Client: The target is hemolysin from Granulibacter bethesdensis: MKKRNFEEAKTRAELMLRDRVKFIEIPDDINILDDQFIQGDGFWIFFMNKNITLHPEDWFLKQFSAYIVGETGGGGYMRDLRKNPIELQKALDGLAIAYRSNTDK

The starting nanobody, numbered sequentially, is: EVQLVESGGGLVQPGGSLRLSCVGSGRTFRIDSMGWYRQAPGQEPEFLARITRDGSTNYADSVKGRFTISRDLAKSTVYLQMDYLKPEDTAVYYCNAQWVRGIVHAWGQGTQVTVSS

Computed backbone of the complex, before any changes:
Amino acid sequence: MKKRNFEEAKTRAELMLRDRVKFIEIPDDINILDDQFIQGDGFWIFFMNKNITLHPEDWFLKQFSAYIVGETGGGGYMRDLRKNPIELQKALDGLAIAYRSNTDK
Amino acid sequence: EVQLVESGGGLVQPGGSLRLSCVGSGRTFRIDSMGWYRQAPGQEPEFLARITRDGSTNYADSVKGRFTISRDLAKSTVYLQMDYLKPEDTAVYYCNAQWVRGIVHAWGQGTQVTVSS
């Protein structure tokens, strides 16, 4: 089974985010992901660049601005928990269980 | 990944009914629950209803008795039957799926429901 390396995971997260914000005016030459990322056991989490200005109607983009990419497939959206370390660690533990076994493929 | 597509929105008169559908595709076998939210212009999104894998349902008080969530597991589809619609129900309606103990989400693009004379 082929595992995504970091660059492949980052590219996937960028595609996910660009699809969600394609109706927002964002120059193609800016980084749409934050420089910070999290590598977990079997997955990565990437974050929307905080400098992207969102319309008030874009609530779901604001609330679900972290992008999960599994090493062997799968992924989705979650809340950006970087400012809540206890909840972040609980989420990372749960994600490791879900993505470690490759059963999500 | 999981993709969700809503349909069934439209223009309806007060007192009318609509049935929304949400079709999931991709890795749908991992989904623990599916649900509906809505957002009117200038307001925060509102939870409406959720159905879990075991068939249990939960409704927001504001729609209890008027809205019914149901599913077709073979089609990976969830429905929202909306009866006795009011102008206040005018919003974009979004389908949501959750897994990994509610940590991971997927959202649809929304379908517009307009209740007006």
């Amino acid at each position: 089974m082929k595992k995504r390396n970091f660059e492949e995971a980052k590219t996937r997260a960028e595609l996910m985010l660009r699809d969600r914000v394609k109706f927002i005016e964002i120059p193609d030459d800016i980084n749409i992901l934050d420089d910070q990322f999290i590598q977990g056991d079997g997955f990565w989490i990437f974050f929307m660049n905080k400098n992207i200005t969102l319309h008030p109607e874009d609530w779901f983009l604001k609330q679900f601005s972290a992008y999960i990419v599994g090493e062997t497939g799968g992924g989705g959206y979650m809340r950006d928990l970087r400012k809540n370390p206890i909840e972040l660690q609980k989420a990372l533990d749960g994600l490791a269980i879900a993505y470690r076994s490759n059963t999500d493929k | 990944e999981v993709q969700l597509v809503e349909s069934g929105g439209g223009l309806v008169q007060p007192g009318g009914s609509l049935r929304l559908s949400c079709v999931g595709s991709g890795r749908t076998f991992r989904i623990d629950s599916m649900g509906w939210y809505r957002q009117a212009p200038g307001q925060e999104p509102e939870f409406l209803a959720r159905i879990t894998r075991d068939g249990s349902t939960n409704y927001a008080d504001s729609v209890k008795g008027r809205f019914t969530i149901s599913r077709d597991l073979a089609k990976s589809t969830v429905y929202l039957q909306m009866d006795y619609l009011k102008p206040e129900d005018t919003a974009v309606y979004y389908c949501n799926a959750q897994w990994v103990r509610g940590i991971v989400h997927a959202w649809g693009q929304g379908t517009q429901v307009t209740v007006s004379s």

Consultant: All structures and mutation effects here come from computational predictions, and none is measured.

Client: What does R27E do in the binder's CDR1?

Consultant: It is predicted to be severely damaging. Arg27 only grazes target Thr72, Gly73, Gly74, Asp104 and Lys105, yet with glutamate the binder has no reliable placement. Repulsion from Asp104 may contribute.

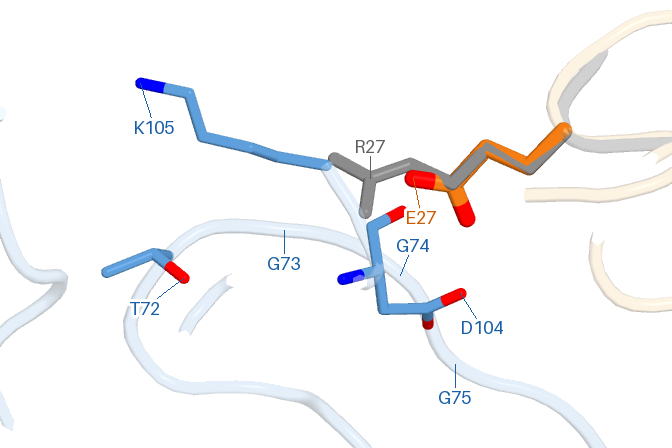
R27E overlaid on the parent's pose, with the old side chain gray, the new one orange, and target residues including Gly73 and Asp104 blue. These views use one predicted model apiece and draw its polar contacts as dashes; the discussion ignores those that don't recur across predictions.

Client: And R27Y?

Consultant: This design ranks higher and becomes the parent, the basis for further mutations. Tyr27 holds no consistent contact, so the benefit may be indirect: binder Thr28 now rests against target Gly74, and the backbones of binder Trp107 and Gly108 hydrogen-bond to target Arg20.

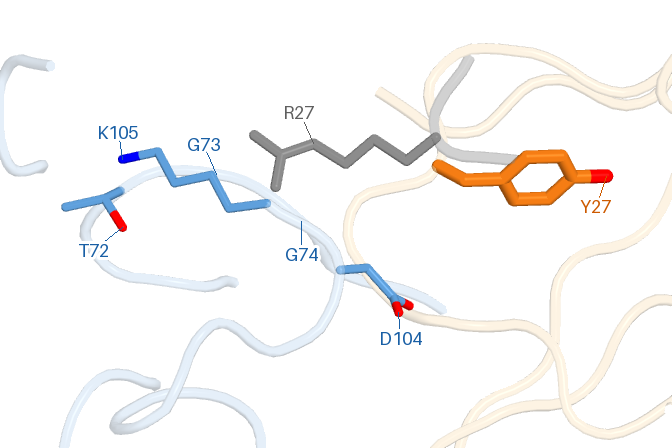
R27Y beside target Thr72, Gly73, Gly74 and Asp104.

Client: What about F29W+R30G in CDR1, together with I103V in CDR3?

Consultant: The modelled interaction gets much weaker. In the parent, Phe29 lies against target Ala98, Tyr99 and Asp104, Phe29 and Arg30 make backbone hydrogen bonds to Asp104, and Ile103 touches target Met78, Ala91 and Leu95. The mutant's position is uncertain, and no single mutation can be blamed.

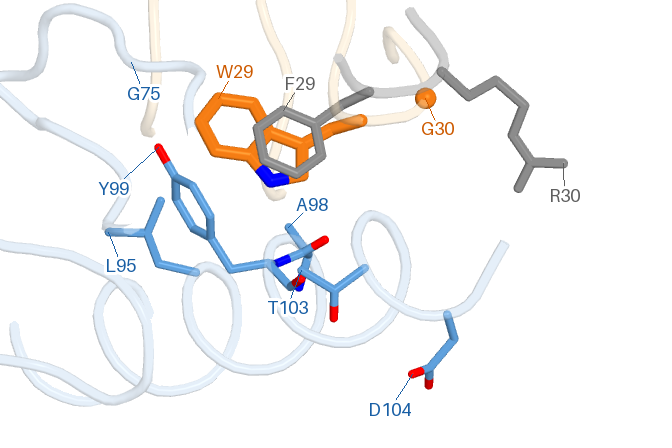
F29W+R30G near target Ala98, Tyr99 and Asp104.

Client: How does F29Y+I103F fare?

Consultant: It is predicted to be advantageous, and both mutations are kept. Tyr29 retains target Ala98 and Tyr99, trading Asp104 for Gly74 and a hydrogen bond to the Gly73 backbone. Phe103 meets target Leu81, Lys90 and Ala91, whose aliphatic portions plausibly suit a ring. Binder Trp99 gains contacts with target Gly76 and Tyr99, while binder Thr28 leaves Gly74 and binder Val100 leaves Ala98. Either mutation could be responsible.

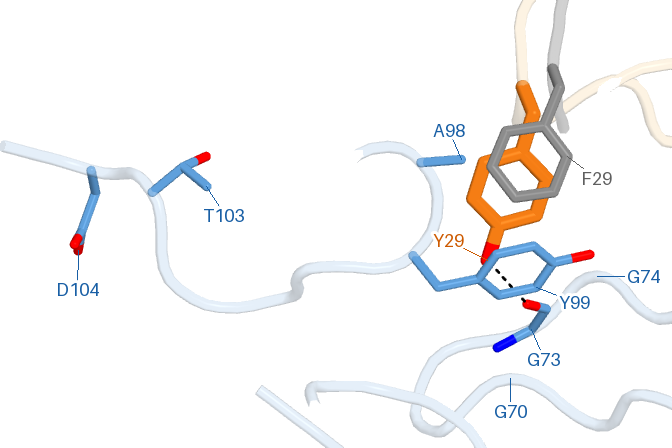
F29Y among target Gly73, Gly74, Ala98 and Tyr99.

Client: What happens with Y29S+R101L+H105N, spanning CDR1 and CDR3?

Consultant: The modelled interaction gets stronger, making this the parent. Like the histidine, Asn105 touches target Phe64 and pairs backbone to backbone with target Tyr77, but its side chain also hydrogen-bonds to that backbone. Ser29 gives up the tyrosine's contacts, and Leu101 loses the arginine's bond to the target Lys90 backbone. Meanwhile, binder Tyr27 settles against target Gly73 and Gly74 and bonds to the Thr72 backbone. The mutations' contributions cannot be separated.

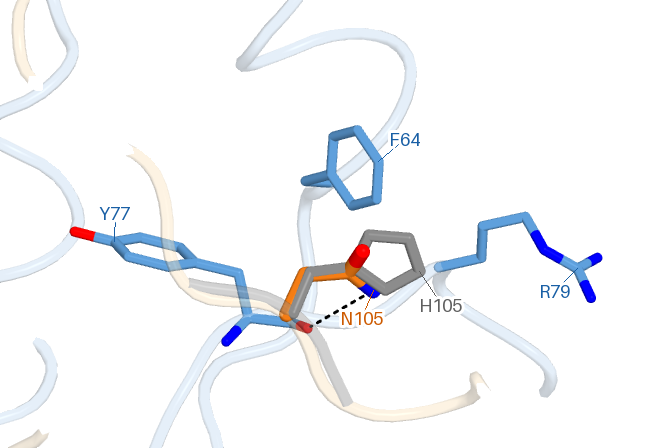
H105N with target Phe64, Tyr77 and Arg79.

Client: What does F103L do?

Consultant: It ranks far below the parent. Leucine keeps target Ala91 but loses Leu81 and Lys90, and binder Trp99 slips off target Gly76. Hydrophobicity alone seems insufficient here without the ring's reach and broad face.

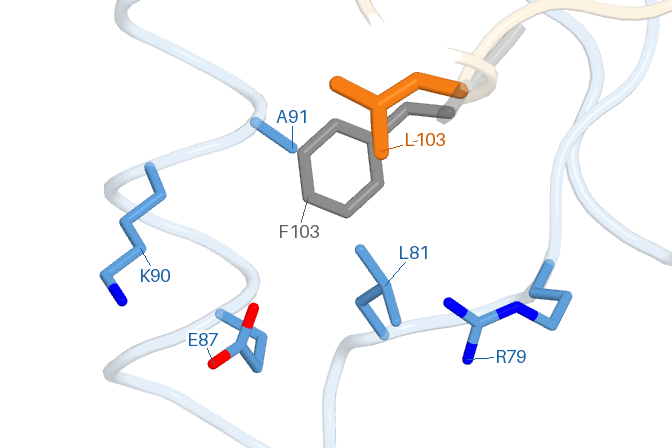
F103L facing target Leu81, Lys90 and Ala91.

Client: And Y27L+F103M?

Consultant: The pair is predicted to be very damaging. Leu27 has no hydroxyl to offer target Thr72 and merely brushes Gly74, while Met103 retains only target Ala91. Binder Arg30 and Trp99 also lose contacts with target Tyr99. The pattern at position 103 echoes leucine, though both mutations may matter.

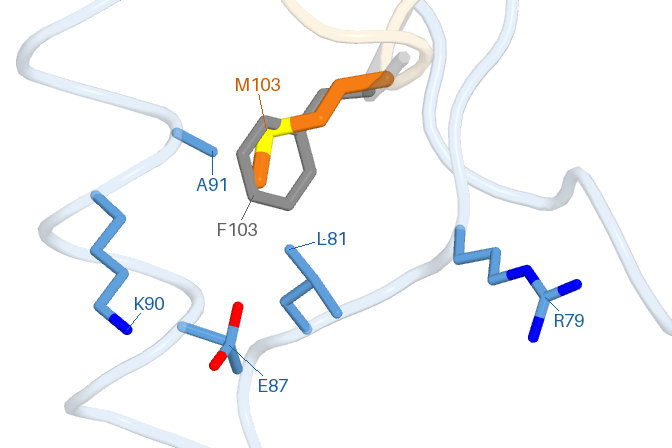
F103M beside target Leu81, Lys90 and Ala91.

Client: How about Y27N+W99L?

Consultant: The modelled interaction weakens greatly. In the parent, Tyr27 and CDR3's Trp99 cover the target's Gly73 to Gly76 stretch, and Trp99 hydrogen-bonds to target Tyr99. Neither replacement keeps a lasting contact, although binder Glu1 picks up Gly74. Glycines leave their backbone exposed, which probably favors flat rings over these smaller side chains.

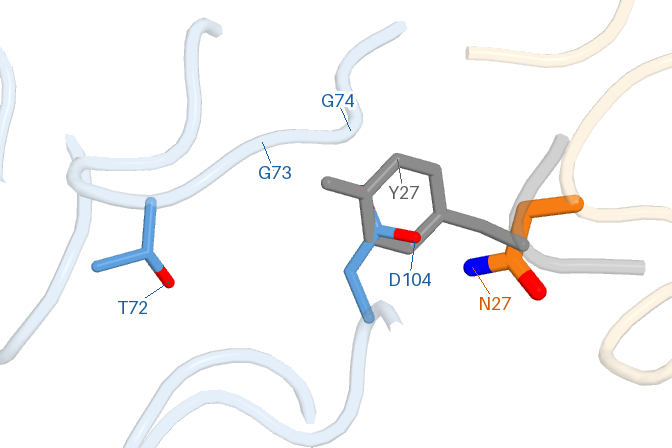
Y27N next to target Thr72, Gly73 and Gly74.

Client: What is the effect of R30Y?

Consultant: The design ranks lower. Arg30 both leans on target Tyr99 and hydrogen-bonds to it, whereas Tyr30 finds no stable partner. Arginine's flexible reach may be what serves here, and a new contact between binder Tyr94 and target Trp59 apparently does not compensate.

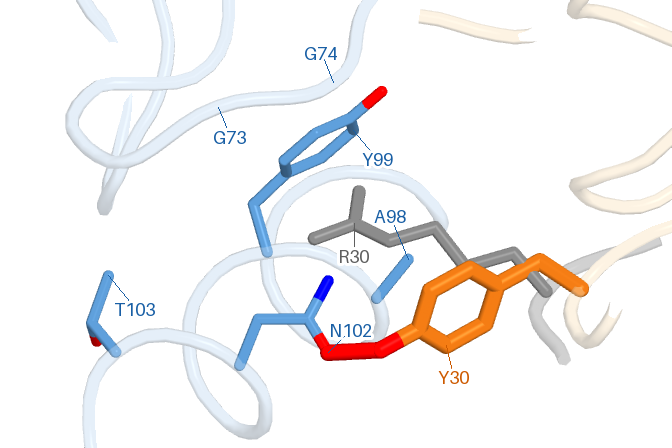
R30Y near target Ala98, Tyr99 and Asn102.

Client: And V100G+N105E, both in CDR3?

Consultant: They are predicted to be highly damaging, leaving no trustworthy arrangement of the complex. Glycine removes the side chain that sits against target Gly94 and Leu95 and may loosen the loop. Glutamate's side chain cannot donate a hydrogen bond to target Tyr77 as asparagine's can. Either could explain the result.

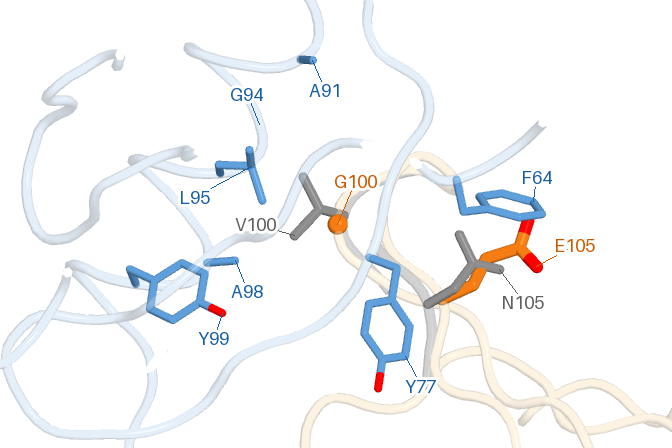
V100G+N105E with target Phe64, Tyr77, Gly94 and Leu95.

Client: Where does Y27W+F103P+N105D rank?

Consultant: Far lower, with the binder's placement unresolved. Tryptophan lacks the hydroxyl for target Thr72, proline removes the ring against target Leu81 and Lys90, and aspartate brings a charge toward the target Tyr77 backbone. All are possible causes, but none is isolated.

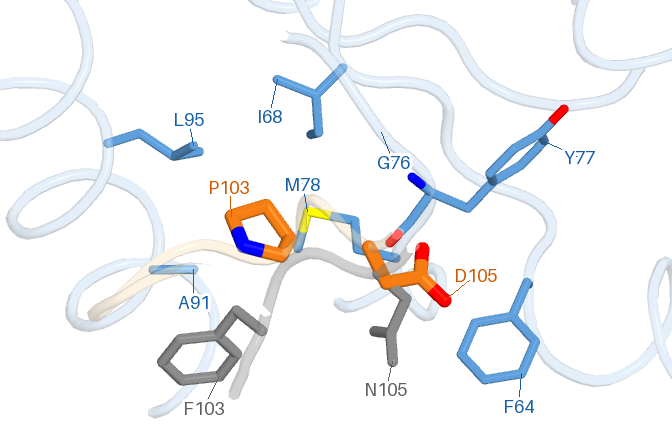
F103P+N105D overlaid on the parent's pose, near target Phe64, Tyr77 and Ala91.

Client: What does V104M do in CDR3?

Consultant: The modelled interaction gets much weaker. Valine sits against target Ile68 and Gly76, and methionine keeps both while adding Gly75, Leu95 and Tyr99. However, binder Tyr27 loses target Thr72 and Gly73, and binder Glu1 no longer nestles against target Arg12. The longer side chain may shift the binder, gaining local contacts at a cost elsewhere.

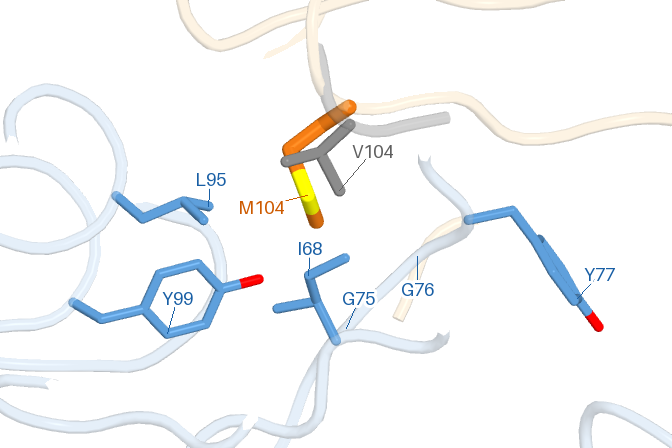
V104M among target Ile68, Gly76, Leu95 and Tyr99.

Client: And V104R?

Consultant: It is predicted to be severely damaging, and no dependable complex emerges. Valine's site against target Ile68 and Gly76 is probably too tight and nonpolar for a long, charged side chain.

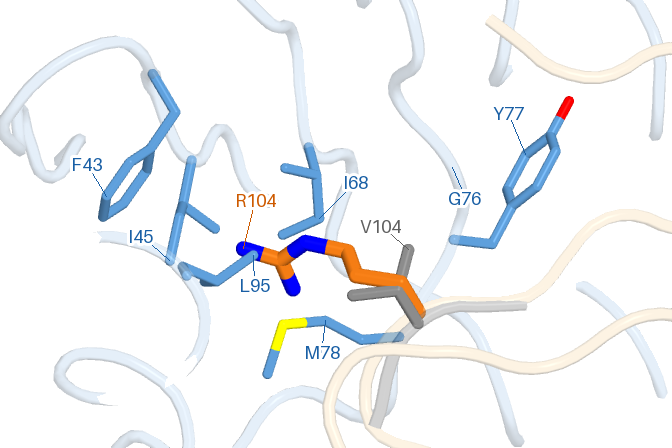
V104R overlaid on the parent's pose, near target Phe43, Ile45, Ile68 and Gly76.

Client: How does W99M+F103Y+N105K fare?

Consultant: It ranks much lower, and its contacts are too uncertain to interpret. Methionine removes the ring over target Gly75 and Gly76, tyrosine adds a hydroxyl to the ring by target Leu81, and lysine replaces the compact amide at target Tyr77. This combination cannot tell us whether Tyr103 alone would be tolerated.

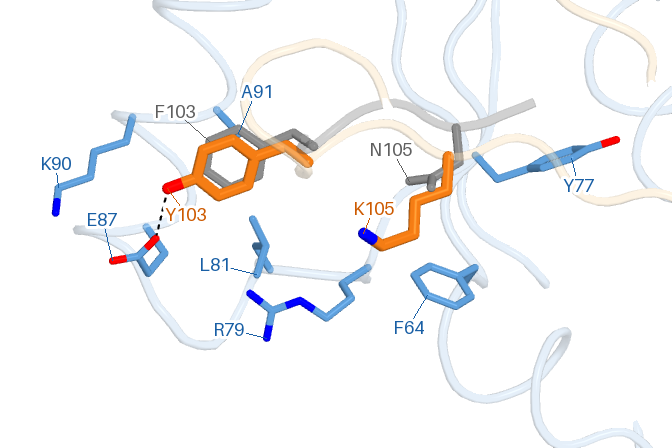
F103Y+N105K with target Phe64, Tyr77, Leu81 and Lys90.

Client: What about F103E+V104F?

Consultant: The modelled interaction weakens sharply, without a convincing binding orientation. Glutamate puts a charge where the ring meets target Leu81, Lys90 and Ala91. Phe104 may crowd target Ile68 and Gly76, consistent with the other larger replacements for valine.

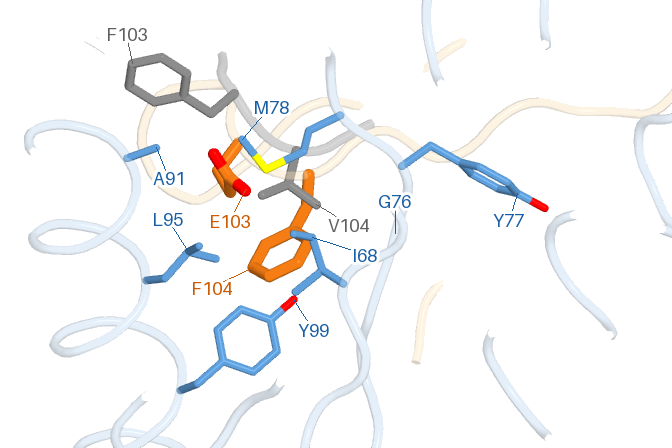
F103E+V104F overlaid on the parent's pose, near target Ile68, Gly76 and Ala91.

Client: And Y27H+N105L?

Consultant: This design is predicted to be strongly damaging and cannot be placed reliably. Histidine may be too short to reach target Thr72 as tyrosine does, and leucine's side chain cannot hydrogen-bond to target Tyr77. Their separate effects are unknown.

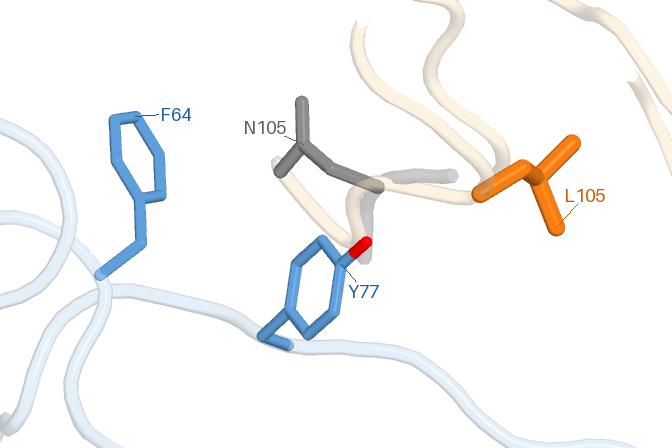
N105L beside target Phe64 and Tyr77.

Client: Which design is best overall?

Consultant: The parent carrying R27Y+F29S+R101L+I103F+H105N, with Ser29 arriving by way of tyrosine. It ranks far above the start, and its interface is predicted with confidence.

Its sequence is: EVQLVESGGGLVQPGGSLRLSCVGSGYTSRIDSMGWYRQAPGQEPEFLARITRDGSTNYADSVKGRFTISRDLAKSTVYLQMDYLKPEDTAVYYCNAQWVLGFVNAWGQGTQVTVSS

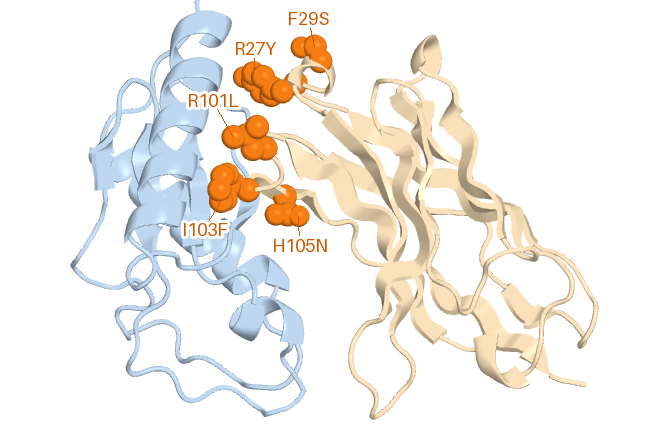
The whole final complex, with the target pale blue, the binder pale orange and side chains that differ from the start as orange spheres.

Client: So what does this target want from a binder?

Consultant: The predictions favor a closely fitted CDR3. Single mutations give the clearest evidence: aromatic Phe103 against target Leu81, Lys90 and Ala91, and small, nonpolar Val104 against target Ile68 and Gly76. In CDR1, they support Arg30 against target Tyr99.

Combined mutations suggest, less firmly, keeping the rings of binder Tyr27 and Trp99 over the target's glycine stretch, nonpolar Val100 against target Leu95, and the short, neutral amide of Asn105 at the target Tyr77 backbone. The unmutated framework also takes part, with binder Gln39, Pro45 and Trp107 on the target's aromatic patch of Trp59, Phe60 and Phe64, and a salt bridge from binder Glu1 to target Arg12.

The predictions disfavor glutamate at binder position 27, tyrosine at 30, giving up the ring at 103, and anything long or bulky at 104, even when it touches more of the target.